The site on this endonuclease domain-containing protein from Paenibacillus posed a problem of mixed chemistry. Its helices presented aromatic and aliphatic side chains among charged ones, next to a loop carrying both acidic and basic groups. A binder had to cover the nonpolar surface while leaving the nearby charges either paired or in water.

The target sequence: MLEAQYDQWLTSQFASSGGERKRRLEEERHAEDIFLKKVWWPAIGHLEHLHAEFEVNDYKDGPRFLDYAYLRKPYKICIEIDGYGPHHRDTDRRQFADNLMRQNHFILDGWTVIRFSYDDVKNKPRQCQQFIQQLFGKLFSLAPETNLTLQQDFSERG

The starting design, a minibinder of 85 residues: MLNNLLKALKEKMKSGMSARDAIREVGRLAIKELKSKNKKEQKEFMKRLEKQRKRALKNLSDIRDRGMLIRAYYRAYRKYKELQQ

Here is the predicted structure of the unmutated complex.
């Protein structure tokens, strides 16, 4: 059950945290918690390898904190939930451009970067789930519960 | 006297506080109570909060409410560990 694993996982995130990461974990994280409930858990079914408020170094500005990092060697997946409300349309053009380049640098540093709008997490959770399942199938090739050949039923028939 | 974090969180939100502010305020109230107690009383207070947290989580399906409760509890727990040193 998500609820029981969530309680244990969140407590462990606090126990292992220090500094700025701890302060960020202590704050309310509504959009991110909804993502776990509506998208991550239905798609993956566990919280193993998932880290909240994961600290990375930005290419020009010092530490940044990812909403989630999924760390399973050799793969590292950055997961961001973007909360655009009516008031966030005021992001200036420079900040927008900097965010694009920042994402390019994460990719250069070996991160698989995936981003979801909070609106999609709320209103189109199945679409978000399916994307994560497709991503995991592609990256890990061995998602045992979703063997593509088995889903087609007739691989032996040709 | 603060004896049920989930009830306190919900009361603060009914009064108009955001979830963020409710977590902070309930955490502050719990810390205030801890600071007014000796070490034995602090242990008893935290045992009571832990019992109430576990009972509440058994019946709590809303992930937001679980996150709020765990965060408010953790703020008190962290201060408690500090005071026991």
């Amino acid at each position: 059950m998500l609820e029981a694993q969530y309680d244990q996982w969140l407590t462990s995130q606090f126990a292992s945290s220090g500094g700025e990461r701890k302060r960020r974990l202590e704050e309310e994280r509504h959009a991110e918690d909804i993502f776990l409930k509506k998208v991550w858990w239905p798609a993956i079914g566990h919280l193993e390898h998932l880290h909240a408020e994961f600290e990375v170094n930005d290419y020009k500005d010092g530490p940044r904190f990812l909403d989630y990092a999924y760390l399973r060697k050799p793969y590292k997946i950055c997961i961001e939930i973007d909360g655009y409300g009516p008031h966030h349309r005021d992001t200036d053009r420079r900040q927008f451009a900097d965010n694009l380049m920042r994402q390019n640098h994460f990719i250069l540093d070996g991160w698989t970067v995936i981003r979801f709008s909070y609106d999609d997490v709320k209103n189109k959770p199945r679409q978000c789930q399916q994307f994560i399942q497709q991503l995991f199938g592609k990256l890990f090739s061995l998602a045992p519960e979703t063997n593509l050949t088995l889903q087609q039923d007739f691989s032996e028939r040709g | 006297m603060l004896n049920n974090l989930l009830k306190a969180l919900k009361e603060k939100m009914k009064s108009g506080m955001s979830a963020r502010d409710a977590i902070r305020e309930v955490g502050r109230l719990a810390i205030k109570e801890l600071k007014s107690k000796n070490k034995k009383e602090q242990k008893e207070f935290m045992k009571r909060l832990e019992k109430q947290r576990k009972r509440a989580l058994k019946n709590l399906s809303d992930i937001r409410d679980r996150g709020m409760l765990i965060r408010a509890y953790y703020r008190a727990y962290r201060k408690y560990k500090e005071l026991q040193q």

All structures and effects on binding were computed with a predictive model, and none was measured.

At the start, the binder made most of its contacts through helix 4, with additions from helices 2 and 3. Each step altered the working design, meaning the best one found up to that point.

The first step was p.Gly67Gln, and predicted affinity fell sharply relative to the starting design. Binder Gly67, in helix 4, had only grazed target Tyr6, and with glutamine the complex could not be modelled with confidence. Glycine lets a helix approach its partner closely, so its sparse contact may have reflected a spot with no room for a side chain. The glycine stayed.

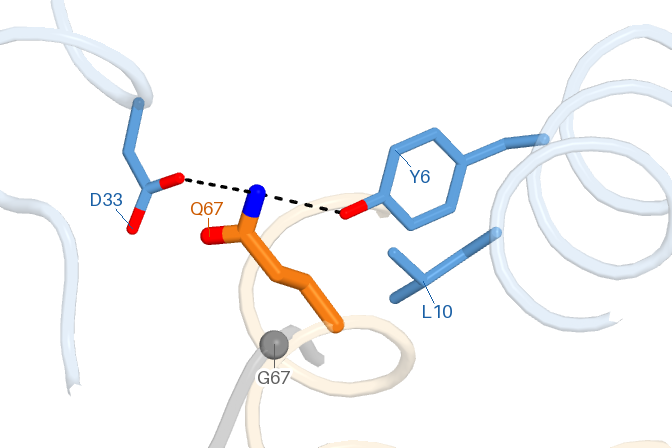
The p.Gly67Gln mutation beside target Tyr6, Leu10 and Asp33, with the old side chain gray, the new one orange and target residues blue. Each close-up shows one of several predicted models, with close polar atoms joined by dashes; the description keeps to bonds found in a majority of the models.

With p.Arg71Gln, binding was expected to be severely compromised. From helix 4, binder Arg71 had lain against target Phe14 and Glu26, hydrogen-bonded to the backbone of Leu25 and Glu27, and formed a salt bridge with Asp33, despite the like charge of target Arg29 nearby. The variant had no reliable placement and was dropped. Shorter and neutral, glutamine presumably could not span that network.

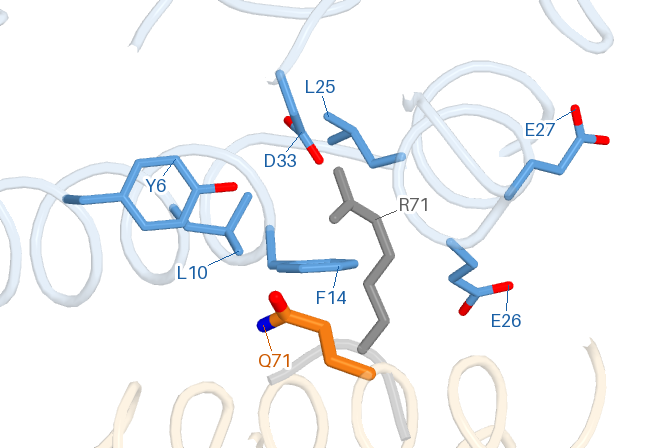
The p.Arg71Gln mutation among target Tyr6, Leu10, Phe14, Leu25, Glu26, Glu27 and Asp33.

The modelled interaction of the p.Ile70Val variant lost strength against the working design. Binder Ile70, also in helix 4, had rested on target Tyr6, Asp7 and Leu10, whereas valine left the binding mode uncertain. Valine keeps the branched shape but is one carbon smaller, which suggested that reach into this patch mattered. Isoleucine was retained.

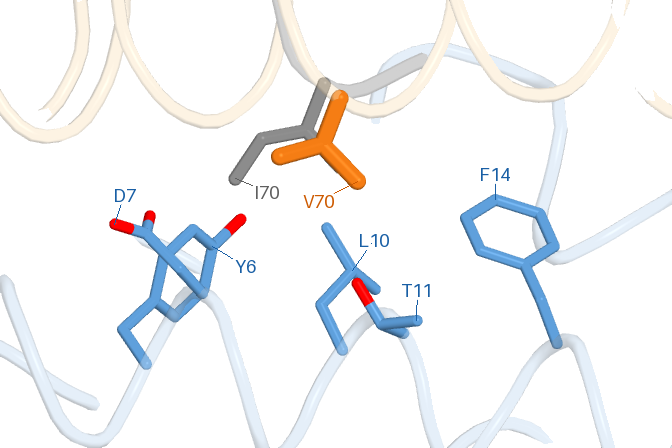
The p.Ile70Val mutation facing target Tyr6, Asp7, Leu10, Thr11 and Phe14.

The predicted effect of p.Gly67Ile was much weaker binding. In place of the binder glycine's light touch on target Tyr6, there was no dependable arrangement of the chains. A nonpolar side chain had now failed as a polar one had, pointing to bulk as the likely difficulty, and the starting design stood.

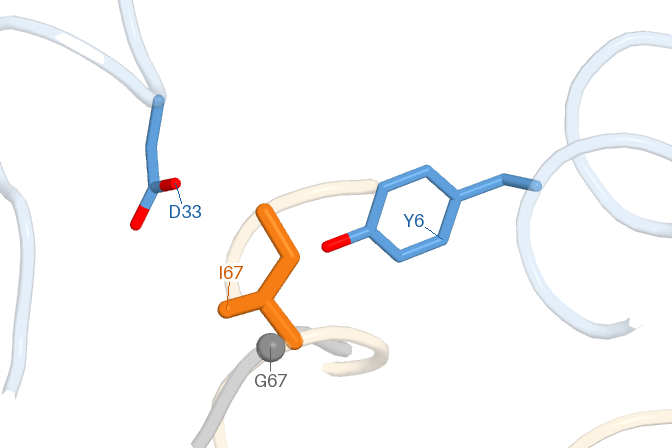
The p.Gly67Ile mutation near target Tyr6 and Asp33.

Next came p.Arg64Met, and the binder's computed hold became far tighter. Binder Arg64, early in helix 4, had formed a salt bridge with target Glu28, while methionine settled against target His30, Asp33 and Ile34. Binder Asp62 gained a salt bridge to target Lys37, binder Ile63 reached target Glu3, and binder Arg20 exchanged its bridge to target Glu27 for packing against Glu28. An exposed ion pair competes with water, so a flexible nonpolar chain covering this surface was plausibly worth more. This variant became the working design.

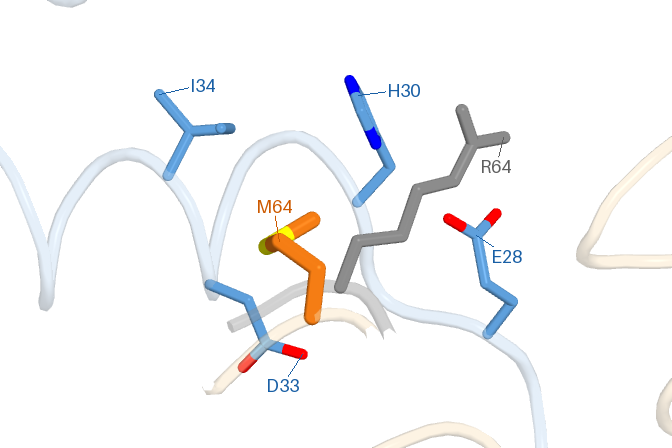
The p.Arg64Met mutation with target Glu28, His30, Asp33 and Ile34.

For p.Met64Gln, predicted affinity dropped below that of the new working design. Glutamine made a hydrogen bond to target His30 in place of methionine's packing across His30, Asp33 and Ile34. Binder Arg20 also lost its packing against target Glu28, as did binder Ile63 against target Lys37. Since glutamine and methionine are similar in length, nonpolar character seemed to be what counted, and Met64 was kept.

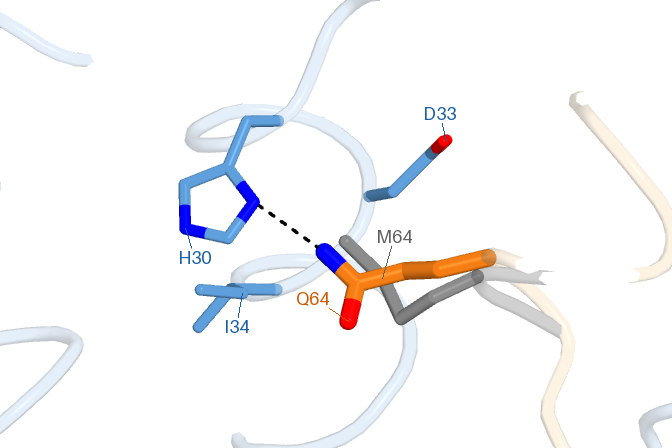
The p.Met64Gln mutation beside target His30, Asp33 and Ile34.

Introducing p.Arg66Ala was predicted to impair binding badly. Binder Arg66, in helix 4, had hydrogen-bonded to the backbone of target Glu3, leaned on Glu3 and Tyr6, and paired with Asp7. Alanine gave no trustworthy complex, probably because a methyl group offers neither the long stem nor the charged tip. The arginine remained.

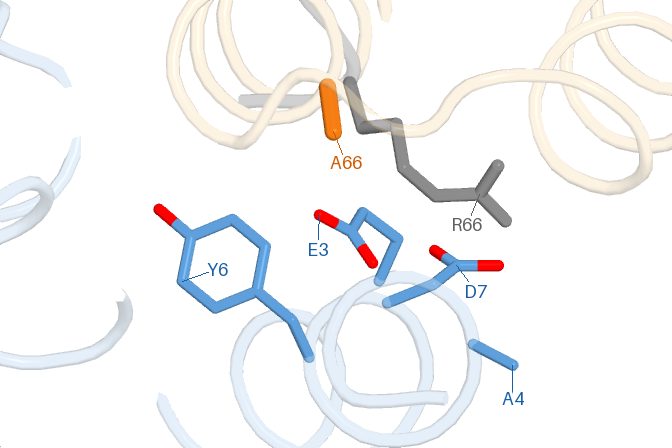
The p.Arg66Ala mutation opposite target Glu3, Ala4, Tyr6 and Asp7.

The p.Gly67Glu variant lost a great deal of modelled binding strength and was set aside. Binder Gly67 had been brushing target Tyr6 and Leu10, and with glutamate the binder could not be placed reliably. Repulsion from target Asp33 might have contributed, but crowding was the simpler reading, since it also covered glutamine and isoleucine.

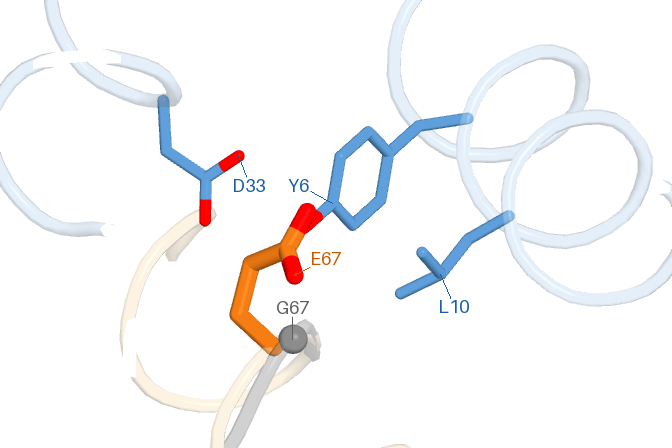
The p.Gly67Glu variant laid onto the earlier design's pose, with target Tyr6, Leu10 and Asp33.

The expected result of p.Arg24Glu was weaker binding. Binder Arg24, in helix 2, had formed a salt bridge with target Glu27, whereas glutamate found no lasting partner. Binder Arg75 lost its bridge to the same target residue. Reversing a charge beside this acidic loop probably turned attraction into repulsion, and the mutation was not kept.

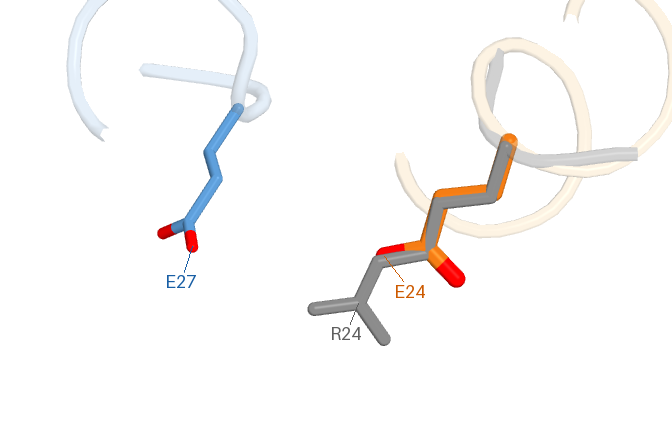
The p.Arg24Glu mutation and target Glu27.

The next mutation was p.Tyr74Glu, and the predicted grip on the target tightened greatly. At this helix 4 position, tyrosine and glutamate both lay against target Phe14. Binder Arg24 gained a salt bridge to target Glu28 and binder Arg71 reached target Leu10, while binder Ala19, Arg20 and Ile23 lost their packing against target Glu28. These exchanges did not readily explain so large a gain. Possibly the carboxylate steadied binder Arg71 and Arg78, each about a helical turn away. Glu74 joined Met64 in the working design.

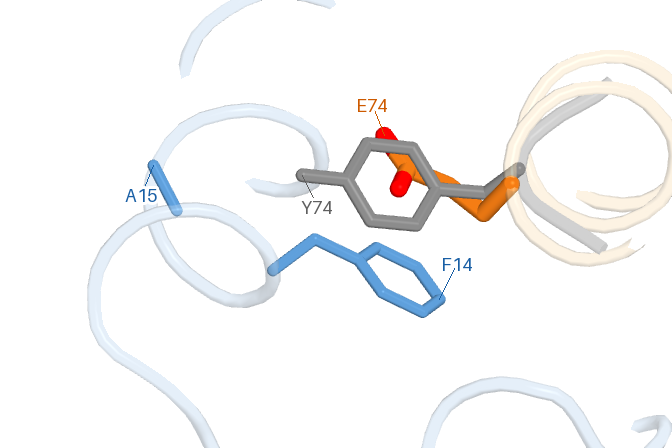
The p.Tyr74Glu mutation next to target Phe14 and Ala15.

For p.Ile70Met, computed affinity stayed about level. Methionine met target Asp7 and Leu10 just as binder Ile70 had, suggesting that a nonpolar chain of similar volume could serve without branching. With no clear gain, the working design kept isoleucine.

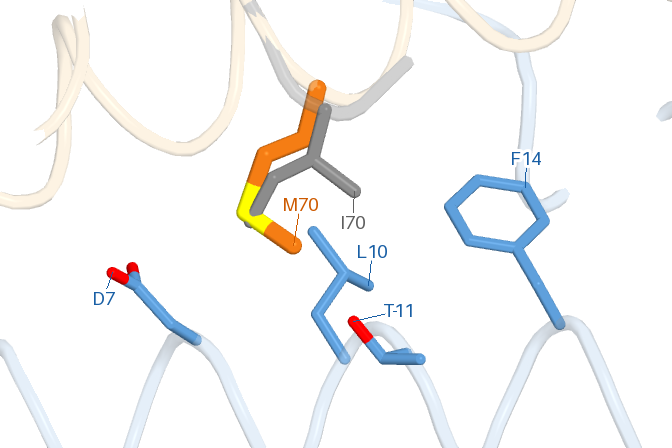
The p.Ile70Met mutation with target Asp7, Leu10, Thr11 and Phe14.

With p.Ser61Lys, binding was predicted to improve. This binder residue sat in the loop before helix 4, where serine and lysine alike only skimmed target Glu3. Elsewhere, binder Ile23 regained target Glu28, binder Ile63 picked up target Asp33, binder Arg24 moved its salt bridge from target Glu28 to Glu27, and binder Arg71 left target Leu10. The lysine's own contacts did not explain the gain, although longer-range attraction to an acidic surface could have helped. Lys61 was carried forward.

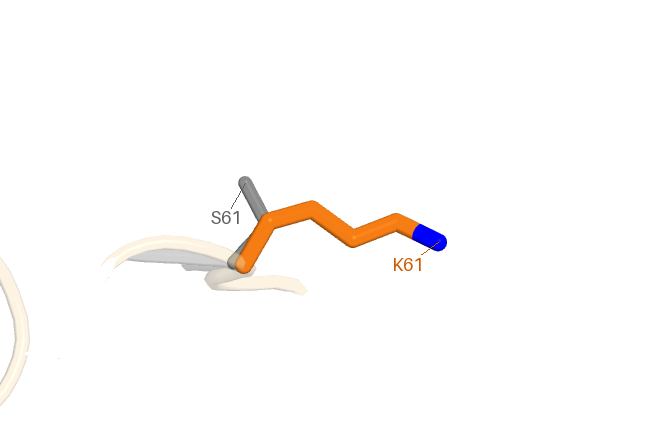
The p.Ser61Lys mutation, with no target residue close enough to be drawn.

The modelled interaction of p.Ile70Tyr was far weaker than that of the working design. Whereas binder Ile70 had touched target Asp7 and Leu10, tyrosine lay against Leu10 and Phe14. Packing was also lost between binder Arg66 and target Asp7, binder Arg71 and target Phe14, and binder Arg78 and target Lys22. The ring appeared too large to fit without disturbing its neighbours along the helix, and it was rejected.

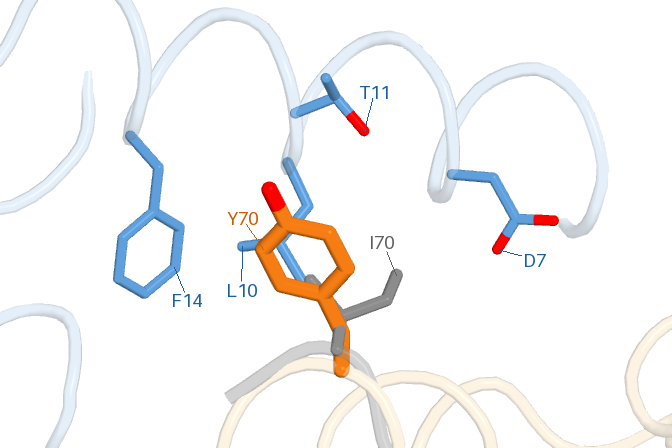
The p.Ile70Tyr mutation facing target Asp7, Leu10, Thr11 and Phe14.

The computed effect of p.Leu57Phe was to weaken binding. In binder helix 3, both leucine and phenylalanine rested against target Asp7, so the contacts left the loss unexplained. A rigid ring may have been harder to accommodate beside the carboxylate. Leucine stayed.

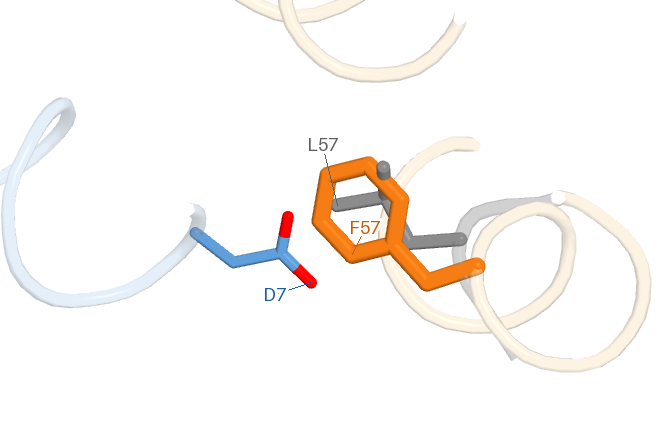
The p.Leu57Phe mutation beside target Asp7.

Then came p.Arg71Lys, and the predicted hold loosened drastically. Binder Arg71 still had its original partners, and by now it also hydrogen-bonded to target Tyr6 and lay against target Arg29. Lysine preserved the charge but yielded no convincing binding mode. Together with the glutamine result, this implied a need for arginine's flat guanidinium group, which donates hydrogen bonds in several directions at once. The working design was unchanged.

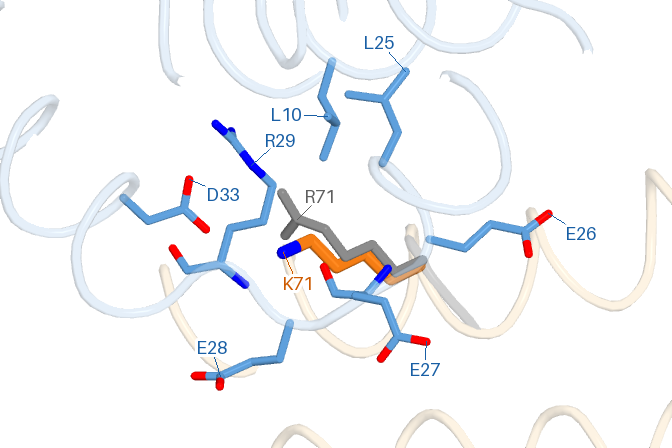
The p.Arg71Lys variant laid onto the earlier design's pose, with target Leu10, Leu25 through Arg29, and Asp33.

For p.Asp62Asn, predicted affinity was essentially unchanged. Binder Asp62, in the loop before helix 4, had paired with target Lys37. Asparagine made no persistent contact, and binder Ile63 also parted from that lysine. The salt bridge apparently contributed little, as is common where water competes for the charges. The mutation was not adopted.

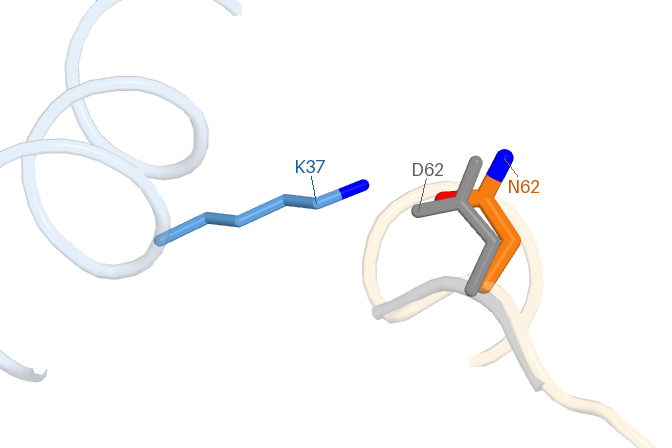
The p.Asp62Asn mutation and target Lys37.

With p.Ile70Lys, binding was expected to suffer heavily. The packing of binder Ile70 against target Asp7 and Leu10 gave way to a complex too uncertain to interpret. Although the aspartate might have seemed an inviting partner, lysine probably would have had to shed water beside the leucine, a costly move for a charged group. Isoleucine again remained.

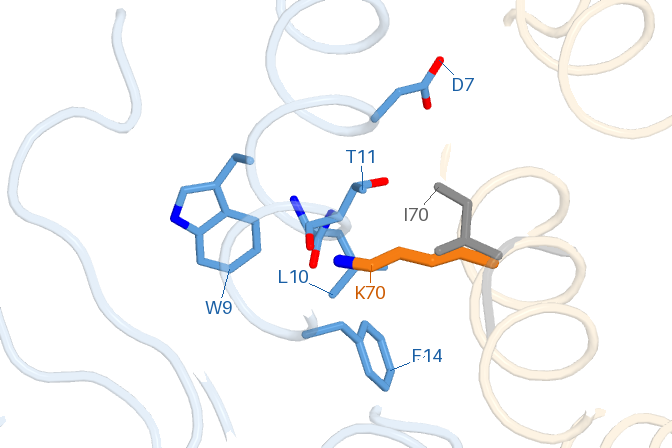
The p.Ile70Lys variant laid onto the earlier design's pose, with target Asp7, Trp9, Leu10, Thr11 and Phe14.

The p.Glu74Leu variant lost much of its predicted strength against the working design and was discarded. Leucine still met target Phe14, but packing was lost between binder Arg66 and target Asp7 and between binder Arg71 and target Arg29. Tyrosine, glutamate and leucine had all touched the same ring, so glutamate's advantage more likely came from its charge, perhaps through the surrounding binder arginines.

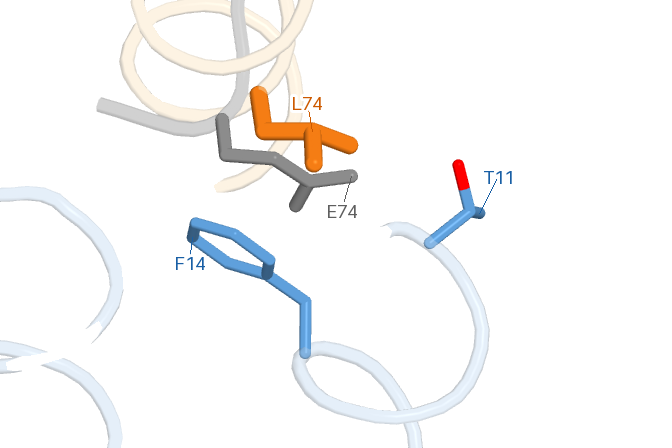
The p.Glu74Leu mutation near target Thr11 and Phe14.

The best design overall was p.Ser61Lys + p.Arg64Met + p.Tyr74Glu. It had a confidently modelled interface and was predicted to bind far better than the start.

Its sequence: MLNNLLKALKEKMKSGMSARDAIREVGRLAIKELKSKNKKEQKEFMKRLEKQRKRALKNLKDIMDRGMLIRAYERAYRKYKELQQ

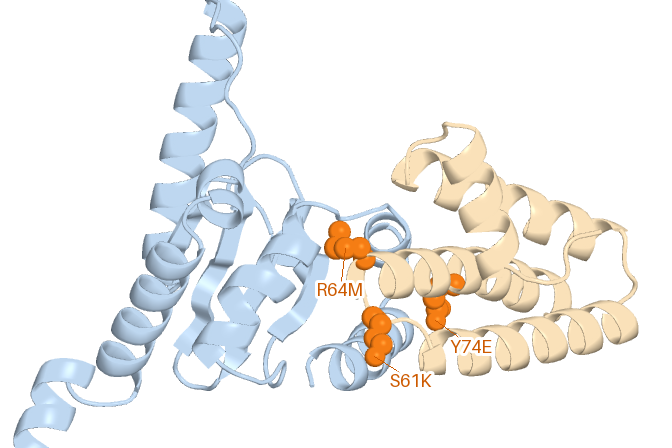
The whole final complex, with the target pale blue, the binder pale orange and the side chains that differ from the start as orange spheres.

The predictions favored a binder that laid helix 4 close against target Tyr6, Leu10 and Phe14, with arginines reaching the surrounding acids and backbone. Binder Arg66 and Arg71 were central, and even lysine did not substitute at 71. Binder Arg24, Arg75 and Arg78 paired with target Glu26 or Glu27, and binder Ile63 packed broadly, though of these only Arg24 was varied. The preferred binder residues were glycine at 67, a medium-sized nonpolar chain such as isoleucine or methionine at 70, methionine at 64, glutamate at 74 and lysine at 61, while position 62 accepted aspartate or asparagine.

On the binder, the predictions argued against bulk at 67, truncation at 66, a smaller, aromatic or positively charged residue at 70, and polar replacements at 64. They also disfavored an acid at 24, phenylalanine at 57, and leucine or tyrosine at 74, however natural those two looked as partners for target Phe14.